# A minibinder against a D-glutamate cyclase-like domain

The surface covered by this binder consisted mainly of two helical stretches of the target and the loop leading into the second, with hydrophobic side chains scattered among serines and charged residues. The target was a D-glutamate cyclase-like C-terminal domain-containing protein from Oscillibacter, and the sequence used may represent only one domain of it.

Target sequence: MNFHTQLRALLSRDATGRGLAQAAPGPDFDALTDTLLAAKRAVILTGFPVDCGGCFCGETDGPGGAANLAHALLAMGCAVTLLTDSVSLPQVRAAADCLASGAEVICLPEEGTEAFAEPLLAQLRPTHFVTIERPGKGADGHFHNMRGGVIDSMVTDTDFLLPLARRLGTVTIAVGDGGNELGMGALRTVIEAHVPHGVKLAAVETADFTLVSGVSNWWGWGVEALLSAATGRWLLPSPEEEFYLLSAVVEAGGVDGCTHEAALSVDTQSLSVHQHLLCRIGDALSEALLPGVSAV

The binder was a 76-residue miniprotein that met this surface with its first and third helices.

Starting binder: MTQEEFLIIVRQANDDIAELYRNGESAEVLEERINKTFDLIEEYEEENGPVEDEDLAFAIAMHREMGELILKQINQ

Modelled complex:
Amino acid sequence: MNFHTQLRALLSRDATGRGLAQAAPGPDFDALTDTLLAAKRAVILTGFPVDCGGCFCGETDGPGGAANLAHALLAMGCAVTLLTDSVSLPQVRAAADCLASGAEVICLPEEGTEAFAEPLLAQLRPTHFVTIERPGKGADGHFHNMRGGVIDSMVTDTDFLLPLARRLGTVTIAVGDGGNELGMGALRTVIEAHVPHGVKLAAVETADFTLVSGVSNWWGWGVEALLSAATGRWLLPSPEEEFYLLSAVVEAGGVDGCTHEAALSVDTQSLSVHQHLLCRIGDALSEALLPGVSAV
Amino acid sequence: MTQEEFLIIVRQANDDIAELYRNGESAEVLEERINKTFDLIEEYEEENGPVEDEDLAFAIAMHREMGELILKQINQ
């Protein structure tokens, strides 16, 4: 089984029972790898707030994936800016400090968001815009959780960033696991057919590349693995580094997005489950890098 | 004890140890929990022979690696 086939199978594992990662078509891995190798200036948007007993918290899915994406792109010589909201800022900054200290972290204001962000993006002139585990509006114009409930009151509206990036000629990449994430619009039919409440929650904005995994964070390792195979460099973190990263996110106030508990878990899955997947990705990459073994 | 039952036990032990360490528990508490699980692994292997299941083998290997790392860190 070639490396791309193995990686797709690992990333699409249905750890949470949502079903989308197994039902969705994967991206063109060659085209994705080619555009990522060409990235010069990337903006990565993340942060998904949840209700934690009357206050809003950032979840553990998103920050780690964003930091791994940033780590991979920084290693390629790409300049990286991480964007998030005030709710998720502590988690994103903690994750960046662990794995992507070369990336600038910018908090979007809750008010005047568009007036702040438009000149910022014009100044940054990104070649790539990545959104990962960020709420996206459904057809009704609202943000939704996976139960179909409206969550507008806790979400800084960042939907406009995707068409803005497109107008600037930026390559757009969206990463998600449930279908309610910004940029999942190309998968609307699949989301409506396979995800409970999919008609309501399916985000409408589209991206040039749509990346679905069982847990959104996993595509951070996916990109590291793709770029590692393409360059002959090892970019994946160790399972110990994943422990420190998730610990830092939880210490910064991150919670499991499904249980809302401050525990070493992402989307109900404990740290050891995520470490196991990471190690399986590493095994596949090791095979792809062996001398005399064809990647195809 | 079945392989599936023991996998749950080792996975839970790995998660418990990570949480104890993150919460700043004493070296004594961590050593006791880590060594308890090593004892359970030894008993399982004596009763059932070498582990062939990939998931259980990984969980055991992770216990050794993370346990060793944590013990080294708390003894600095």
């Amino acid at each position: 089984m070639n490396f791309h086939t193995q990686l797709r199978a690992l990333l699409s594992r249905d750890a949470t029972g949502r079903g989308l990662a197994q039902a969705a078509p994967g991206p063109d891995f060659d085209a994705l790898t080619d555009t990522l190798l060409a990235a010069k200036r990337a903006v990565i948007l993340t942060g998904f707030p949840v209700d934690c007993g009357g206050c809003f918290c950032g979840e553990t899915d998103g920050p780690g994936g964003a930091a791994n994406l940033a780590h991979a792109l920084l290693a390629m010589g790409c300049a990286v800016t991480l964007l998030t909201d005030s709710v998720s800022l502590p988690q994103v900054r903690a994750a960046a400090d662990c794995l992507a200290s070369g990336a600038e972290v910018i908090c979007l204001p809750e008010e005047g968001t568009e007036a702040f962000a438009e000149p910022l993006l014009a100044q940054l002139r990104p070649t790539h815009f990545v959104t990962i585990e960020r709420p996206g509006k459904g057809a009704d114009g609202h943000f939704h959780n996976m139960r179909g409930g409206v969550i507008d009151s806790m979400v800084t509206d960042t939907d406009f960033l995707l068409p803005l990036a497109r107008r600037l000629g930026t390559v757009t990449i969206a990463v998600g696991d449930g279908g309610n994430e910004l940029g999942m619009g190309a998968l609307r039919t699949v989301i409506e057919a396979h995800v409970p409440h999919g008609v309501k929650l399916a985000a409408v904005e589209t991206a040039d590349f749509t990346l679905v995994s069982g847990v959104s964070n996993w595509w951070g390792w996916g990109v590291e693995a793709l770029l590692s195979a393409a360059t002959g460099r090892w970019l994946l973190p160790s399972p110990e580094e994943e422990f420190y990263l998730l610990s830092a996110v939880v210490e910064a106030g991150g919670v499991d997005g499904c249980t809302h508990e401050a525990a070493l878990s992402v989307d109900t899955q404990s740290l050891s489950v995520h470490q196991h997947l990471l190690c399986r990705i590493g095994d596949a990459l090791s095979e792809a890098l062996l001398p005399g073994v064809s990647a195809v | 004890m079945t392989q599936e039952e023991f996998l749950i036990i080792v996975r839970q032990a790995n998660d418990d140890i990570a949480e104890l360490y993150r919460n700043g528990e004493s070296a004594e508490v961590l050593e006791e929990r880590i060594n308890k699980t090593f004892d359970l692994i030894e008993e399982y292997e004596e009763e059932n022979g070498p582990v062939e299941d990939e998931d259980l083998a990984f969980a055991i290997a992770m216990h050794r690696e993370m346990g060793e790392l944590i013990l080294k860190q708390i003894n600095q």

Every structure and binding outcome described here was computed rather than measured. Each design was made from the best one so far, called the reference, and compared with it. All mutations were in the binder, and all residues numbered above 200 belong to the target.

## Helix 1 and the target's serines

The first design changed aspartate 15 to tyrosine, and the predicted verdict was that binding worsened greatly. In the starting binder, Asp15 on helix 1 formed hydrogen bonds with the target's Ser270 and Ser272. With tyrosine there, the binder could not be placed on the target with confidence. A compact carboxylate can accept hydrogen bonds from neighboring hydroxyls, an arrangement that a bulky aromatic ring probably could not reproduce. Asp15 stayed.

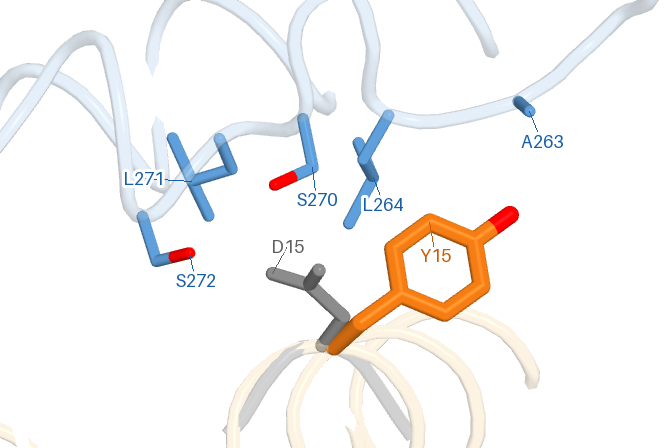
Aspartate 15 to tyrosine, laid onto the reference pose, with the old side chain in gray, the new one in orange, and target residues including Ser270 and Ser272 in blue. Here and below, any dashes link polar atoms that lie close in one sampled model; the discussion ignores those that don't recur across predictions.

## The contact face of helix 3

For methionine 62 to leucine, the computed verdict was strongly favorable. Met62 had rested against the target's Pro239, whereas Leu62 lay against Ser272 and Gln275. On helix 1, the binder's Arg22 also gained packing against Glu251. Leucine is shorter and less flexible than methionine, so it may have filled this space at a smaller cost in lost motion. This design became the reference.

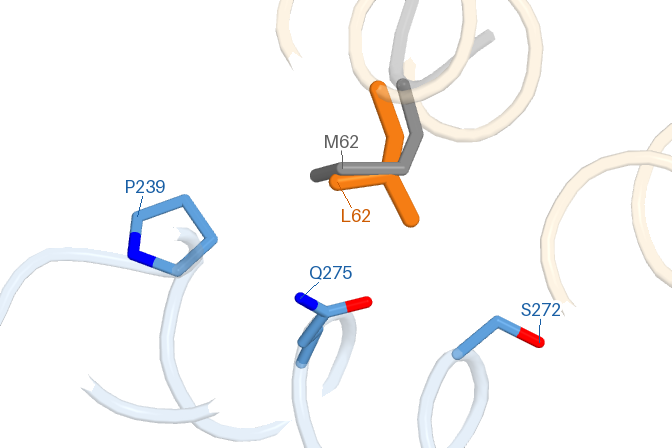
Methionine 62 to leucine, with the target's Pro239, Ser272 and Gln275.

Changing methionine 66 to histidine brought a steep decline in predicted binding. One turn along from Leu62, Met66 had packed against the target's Glu240 and Phe243. His66 only grazed Pro239, Glu240 and Gln275. A flexible, nonpolar chain probably suited the ring of Phe243 better than a rigid, polar imidazole did. The close approach of like charges between the binder's Glu65 and Glu240 also disappeared, but any relief was evidently too small to compensate. Met66 was kept.

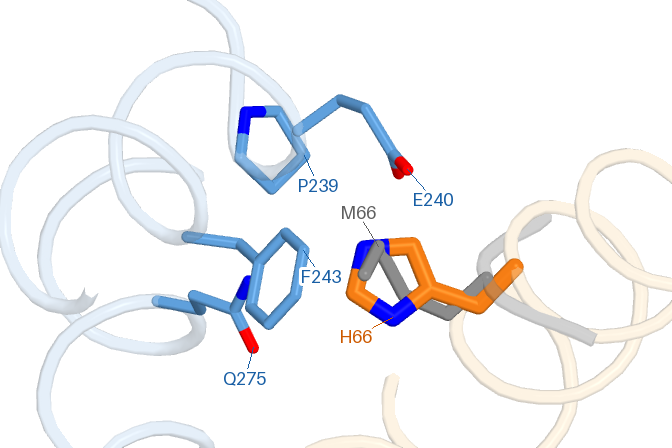
Methionine 66 to histidine, with the target's Pro239, Glu240, Phe243 and Gln275.

Aspartate 55 to glutamate came out as probably indistinguishable from the reference in modelled binding. Asp55, early in helix 3, had leaned on the target's His276. The longer Glu55 formed a hydrogen bond with that histidine, as did the binder's Glu54. Hydrogen bonds at an interface often merely replace bonds to water, which may be why these brought no clear gain. The mutation was not carried forward.

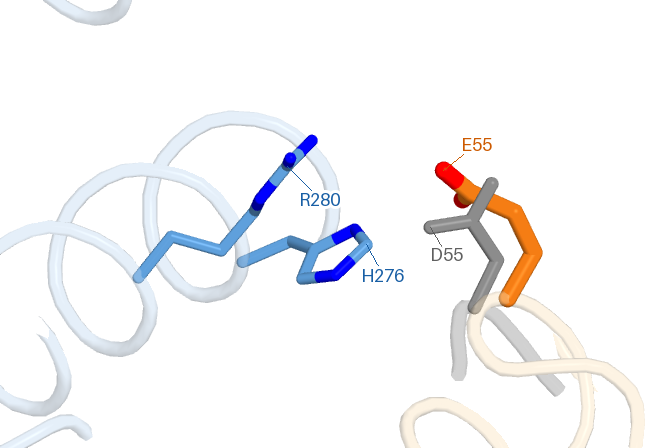
Aspartate 55 to glutamate, with the target's His276 and Arg280.

## Around the target's Gln275 and His276

If arginine 11 was changed to phenylalanine, the binder was predicted to bind better. Arg11 on helix 1 had hardly reached the target's Ser272 and His276, while Phe11 packed against both. The ring plausibly offered a broader, firmer surface than the mobile, charged arginine.

Other binder residues adjusted too. Asn14 gained a hydrogen bond to Gln275, Asp55 gained one to His276, and Arg22 traded Ser247 for Val250. Leu62 lost its contact with Ser272, and Met66 its contact with Glu240. Phe11 joined Leu62 in the reference.

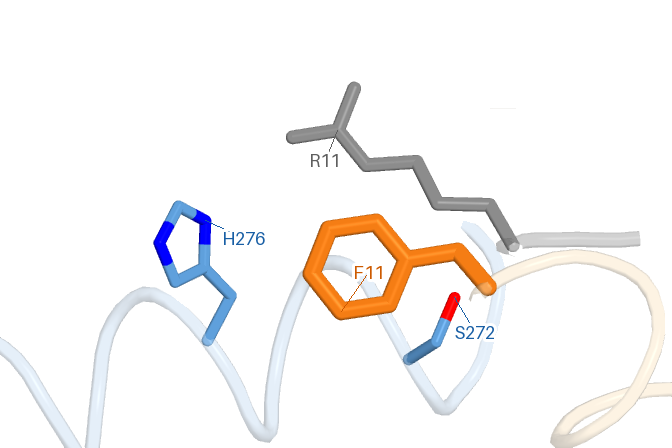
Arginine 11 to phenylalanine, with the target's Ser272 and His276.

What phenylalanine 58 to tyrosine did to predicted binding was weaken it sharply. Phe58 on helix 3 had nestled among the target's Pro239, Gln275, His276 and Cys279. Tyr58 kept His276 and Cys279 but exchanged the others for Arg280 and Asp283, forming a hydrogen bond with the latter. Among other shifts, the binder's Asn14 lost its hydrogen bond to Gln275, and Arg22 lost its bond to the backbone of Ala262. Accommodating the added hydroxyl may have displaced the ring and disturbed the wider interface. The reference retained Phe58.

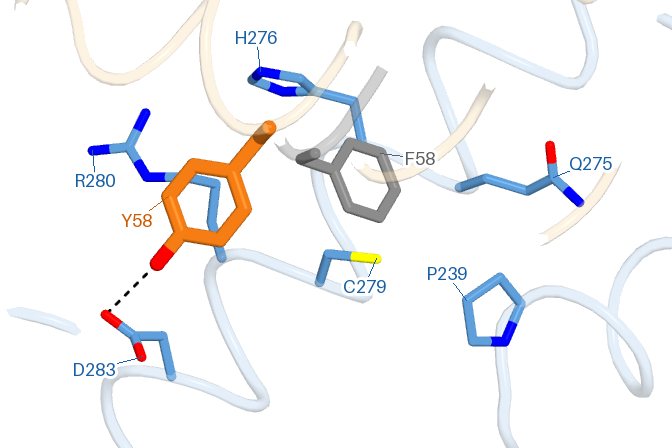
Phenylalanine 58 to tyrosine, with target residues including His276, Cys279, Arg280 and Asp283.

The next design paired asparagine 14 to methionine with aspartate 15 to alanine, and the computed verdict was much poorer binding. Asn14 had formed a hydrogen bond with the target's Gln275, while Asp15 had bonded to Ser270 and to both the side chain and backbone of Ser272. No reliable bound arrangement emerged for the variant. Losing the carboxylate was a likely cause, given the earlier result with Tyr15, but the two effects could not be separated. Neither mutation was kept.

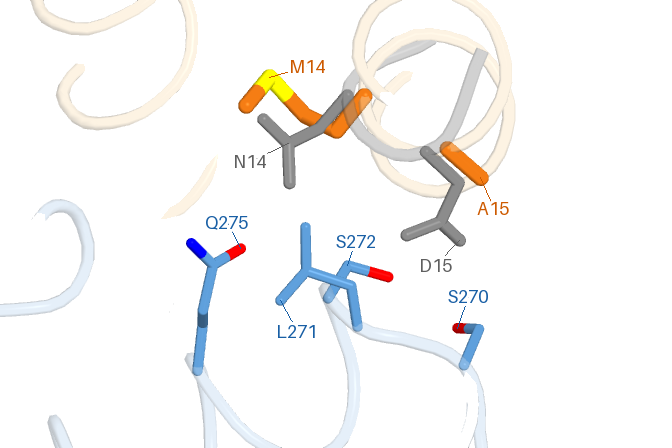
Asparagine 14 to methionine and aspartate 15 to alanine, laid onto the reference pose beside the target's Ser270, Leu271, Ser272 and Gln275.

For leucine 62 to glycine, the prediction was strongly unfavorable. Leu62 had packed against the target's Gln275, and without that side chain the binder's position became uncertain. Glycine offers almost no packing surface and tends to loosen a helix, and either effect could have contributed. Leu62 remained.

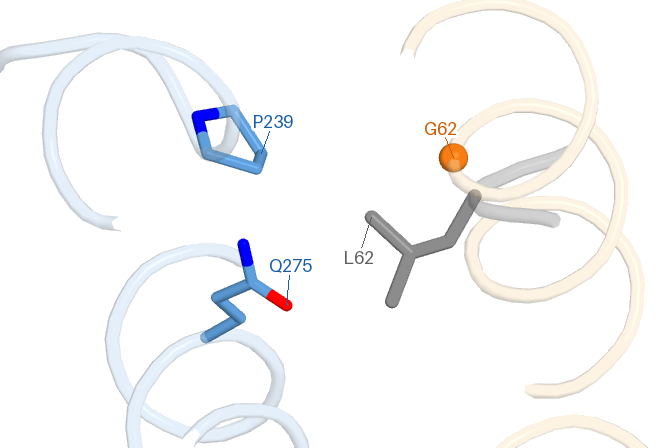
Leucine 62 to glycine, with the target's Pro239 and Gln275.

Introducing aspartate 55 to histidine together with histidine 63 to tyrosine gave an improvement in modelled binding. His55 preserved the packing and hydrogen bond with the target's His276 but gave up a salt bridge that Asp55 had by then formed with Arg280. Position 63 made no consistent contact with the target before or after.

Elsewhere, the binder's Leu62 gained Pro239 and Arg22 regained Ser247, while Phe58 left Pro239 and Gln275 and Leu69 left Phe243. These exchanges did not clearly explain the gain, and neither mutation could be credited alone. Both entered the reference.

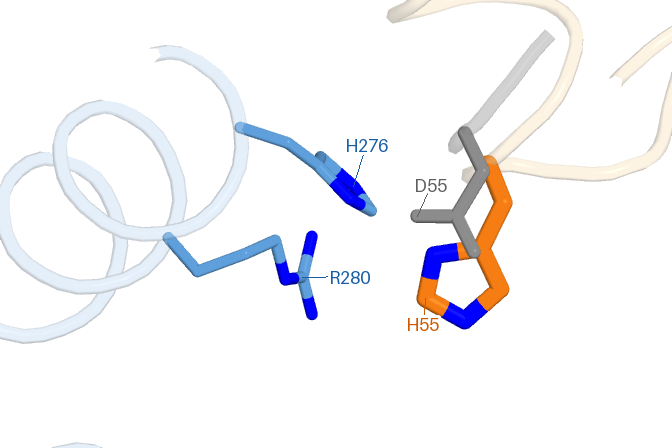
Aspartate 55 to histidine, with the target's His276 and Arg280.

## The target's Leu264 loop and neighboring helix

Glutamate 19 to aspartate, combined with leucine 62 to proline, was predicted to bind far more loosely than the reference. Glu19 on helix 1 had packed against the target's Leu264 and bonded to its backbone, while Leu62 had touched Pro239 and Gln275. The variant yielded no trustworthy model of the complex. Proline lacks the backbone hydrogen needed within a helix and may have distorted helix 3, although the shorter reach of Asp19 could also have mattered. Both mutations were dropped.

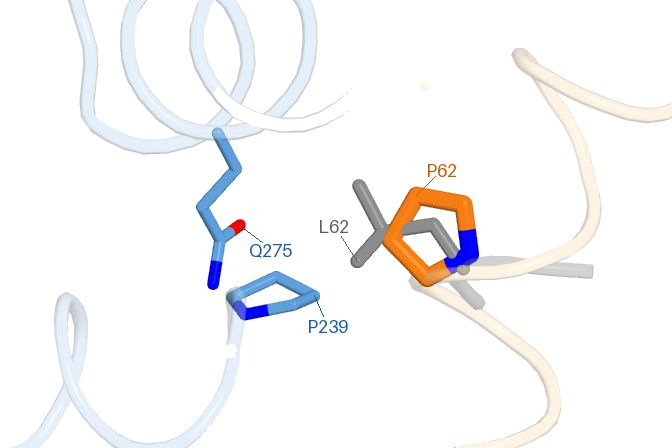
Leucine 62 to proline, laid onto the reference pose beside the target's Pro239 and Gln275.

If asparagine 14 to isoleucine and arginine 22 to lysine were made together, the binder was expected to bind worse. Ile14 replaced hydrogen bonds to the target's Ser272 and Gln275 with simple packing against Ser272. Lys22 still reached Val250, Leu264 and the backbone of Ala262, but lost Ser247 and Glu251, including the salt bridge to that glutamate. Lysine preserved the charge, yet perhaps could not substitute for arginine's longer reach and broad tip. Either mutation could have caused the decline, and the reference was unchanged.

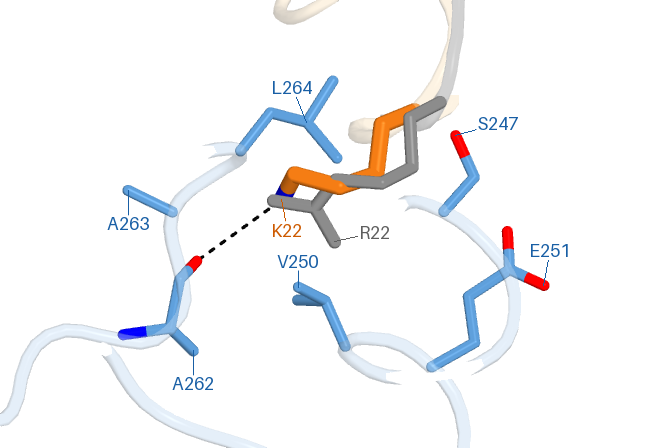
Arginine 22 to lysine, with target residues including Ser247, Val250, Glu251 and Leu264.

## Along helix 3, from the target's Tyr244 to Arg280

What glutamate 45 to leucine and glutamine 73 to lysine did to computed binding was leave it about as it was. Position 45, on helix 2, had no lasting contact with the target in either form. Near the end of helix 3, Gln73 had only brushed the target's Tyr244, whereas Lys73 packed against it. That peripheral contact apparently counted for little, unless Leu45 offset it. The pair was not adopted.

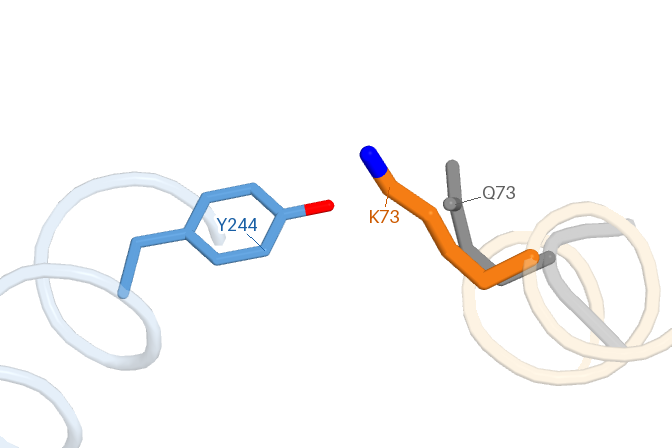
Glutamine 73 to lysine, with the target's Tyr244.

Another design combined asparagine 14 to serine, phenylalanine 58 to valine and glutamine 73 to lysine, and the predicted verdict was improved binding. Ser14 gave up the hydrogen bonds to the target's Ser272 and Gln275 and merely skimmed Ser272. Val58 kept His276 and exchanged Cys279 for Arg280. Lys73 made only faint contact with Glu240 and Tyr244, little more than Gln73 had.

The binder's Glu54 gained a salt bridge to Arg280, Asp15 gained packing against Ser272, and Arg22 reached Phe243. However, Glu19 and Arg22 lost their hydrogen bonds to the target's loop backbone, and Arg22 stopped packing against Glu251. Smaller side chains at 14 and 58 may have let the helices settle differently, but no single mutation was isolated. All three passed into the reference.

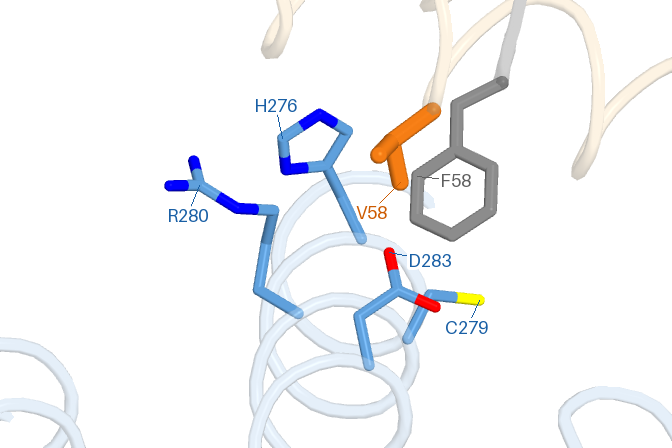
Phenylalanine 58 to valine, with the target's His276, Cys279, Arg280 and Asp283.

For leucine 62 to tryptophan with leucine 69 to phenylalanine, the modelled verdict was heavily unfavorable. Leu62 had sat against the target's Pro239 and Gln275, and Leu69 against Glu240. With both enlarged, no convincing placement of the binder was found. One or both rings probably crowded this face of helix 3, and the two leucines were retained.

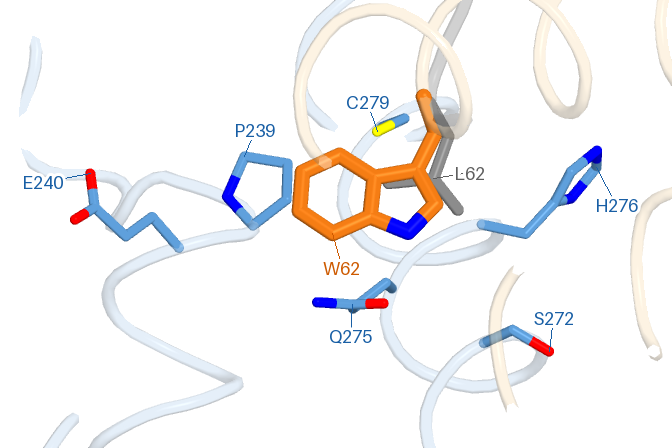
Leucine 62 to tryptophan, laid onto the reference pose among target residues including Pro239, Glu240, Gln275 and His276.

## The whole interface

The best design overall carried Phe11, Ser14, His55, Val58, Leu62, Tyr63 and Lys73 in place of the original residues. It was predicted to bind far better than the starting binder, and its interface was modelled with confidence.

Final binder: MTQEEFLIIVFQASDDIAELYRNGESAEVLEERINKTFDLIEEYEEENGPVEDEHLAVAIALYREMGELILKKINQ

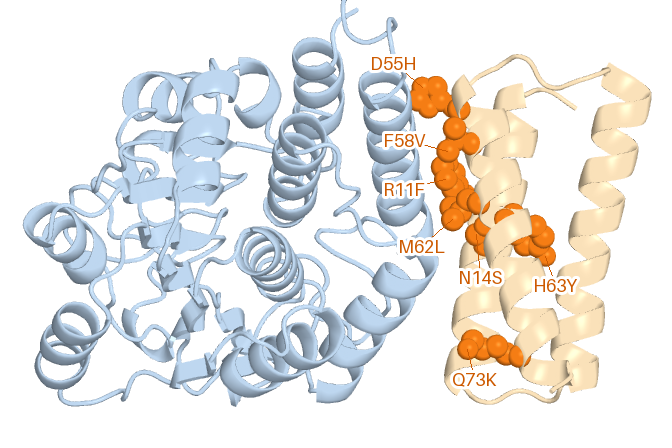
The final complex, with the target in pale blue, the binder in pale orange, and side chains that differ from the start as orange spheres.

On helix 1, the predictions favored an aromatic ring at position 11 against the target's Ser272 and His276, and aspartate at 15 to bond with Ser270 and Ser272. The binder's Ala18, Tyr21 and Arg22 covered Phe243, with Arg22 extending to Ser247 and Leu264. Positions 18 and 21 were never varied, and 22 was never varied alone.

On helix 3, they favored medium-sized nonpolar side chains: leucine at 62 against Pro239 and Gln275, and methionine at 66 against Pro239, Glu240 and Phe243. Histidine at 55 and valine at 58 suited the region around His276, though both were supported only in combination with other mutations. The binder's Glu54 paired with Arg280, while Glu65 and Leu69 rested on Pro239 and Glu240, respectively.

The predictions argued against tyrosine at 15 or 58, glycine at 62 and histidine at 66. Less directly, they also disfavored alanine at 15 and proline or tryptophan at 62. Overall, they favored a compact acid beside the target's serines, an aromatic ring beside His276, and an intact third helix presenting nonpolar side chains of moderate size.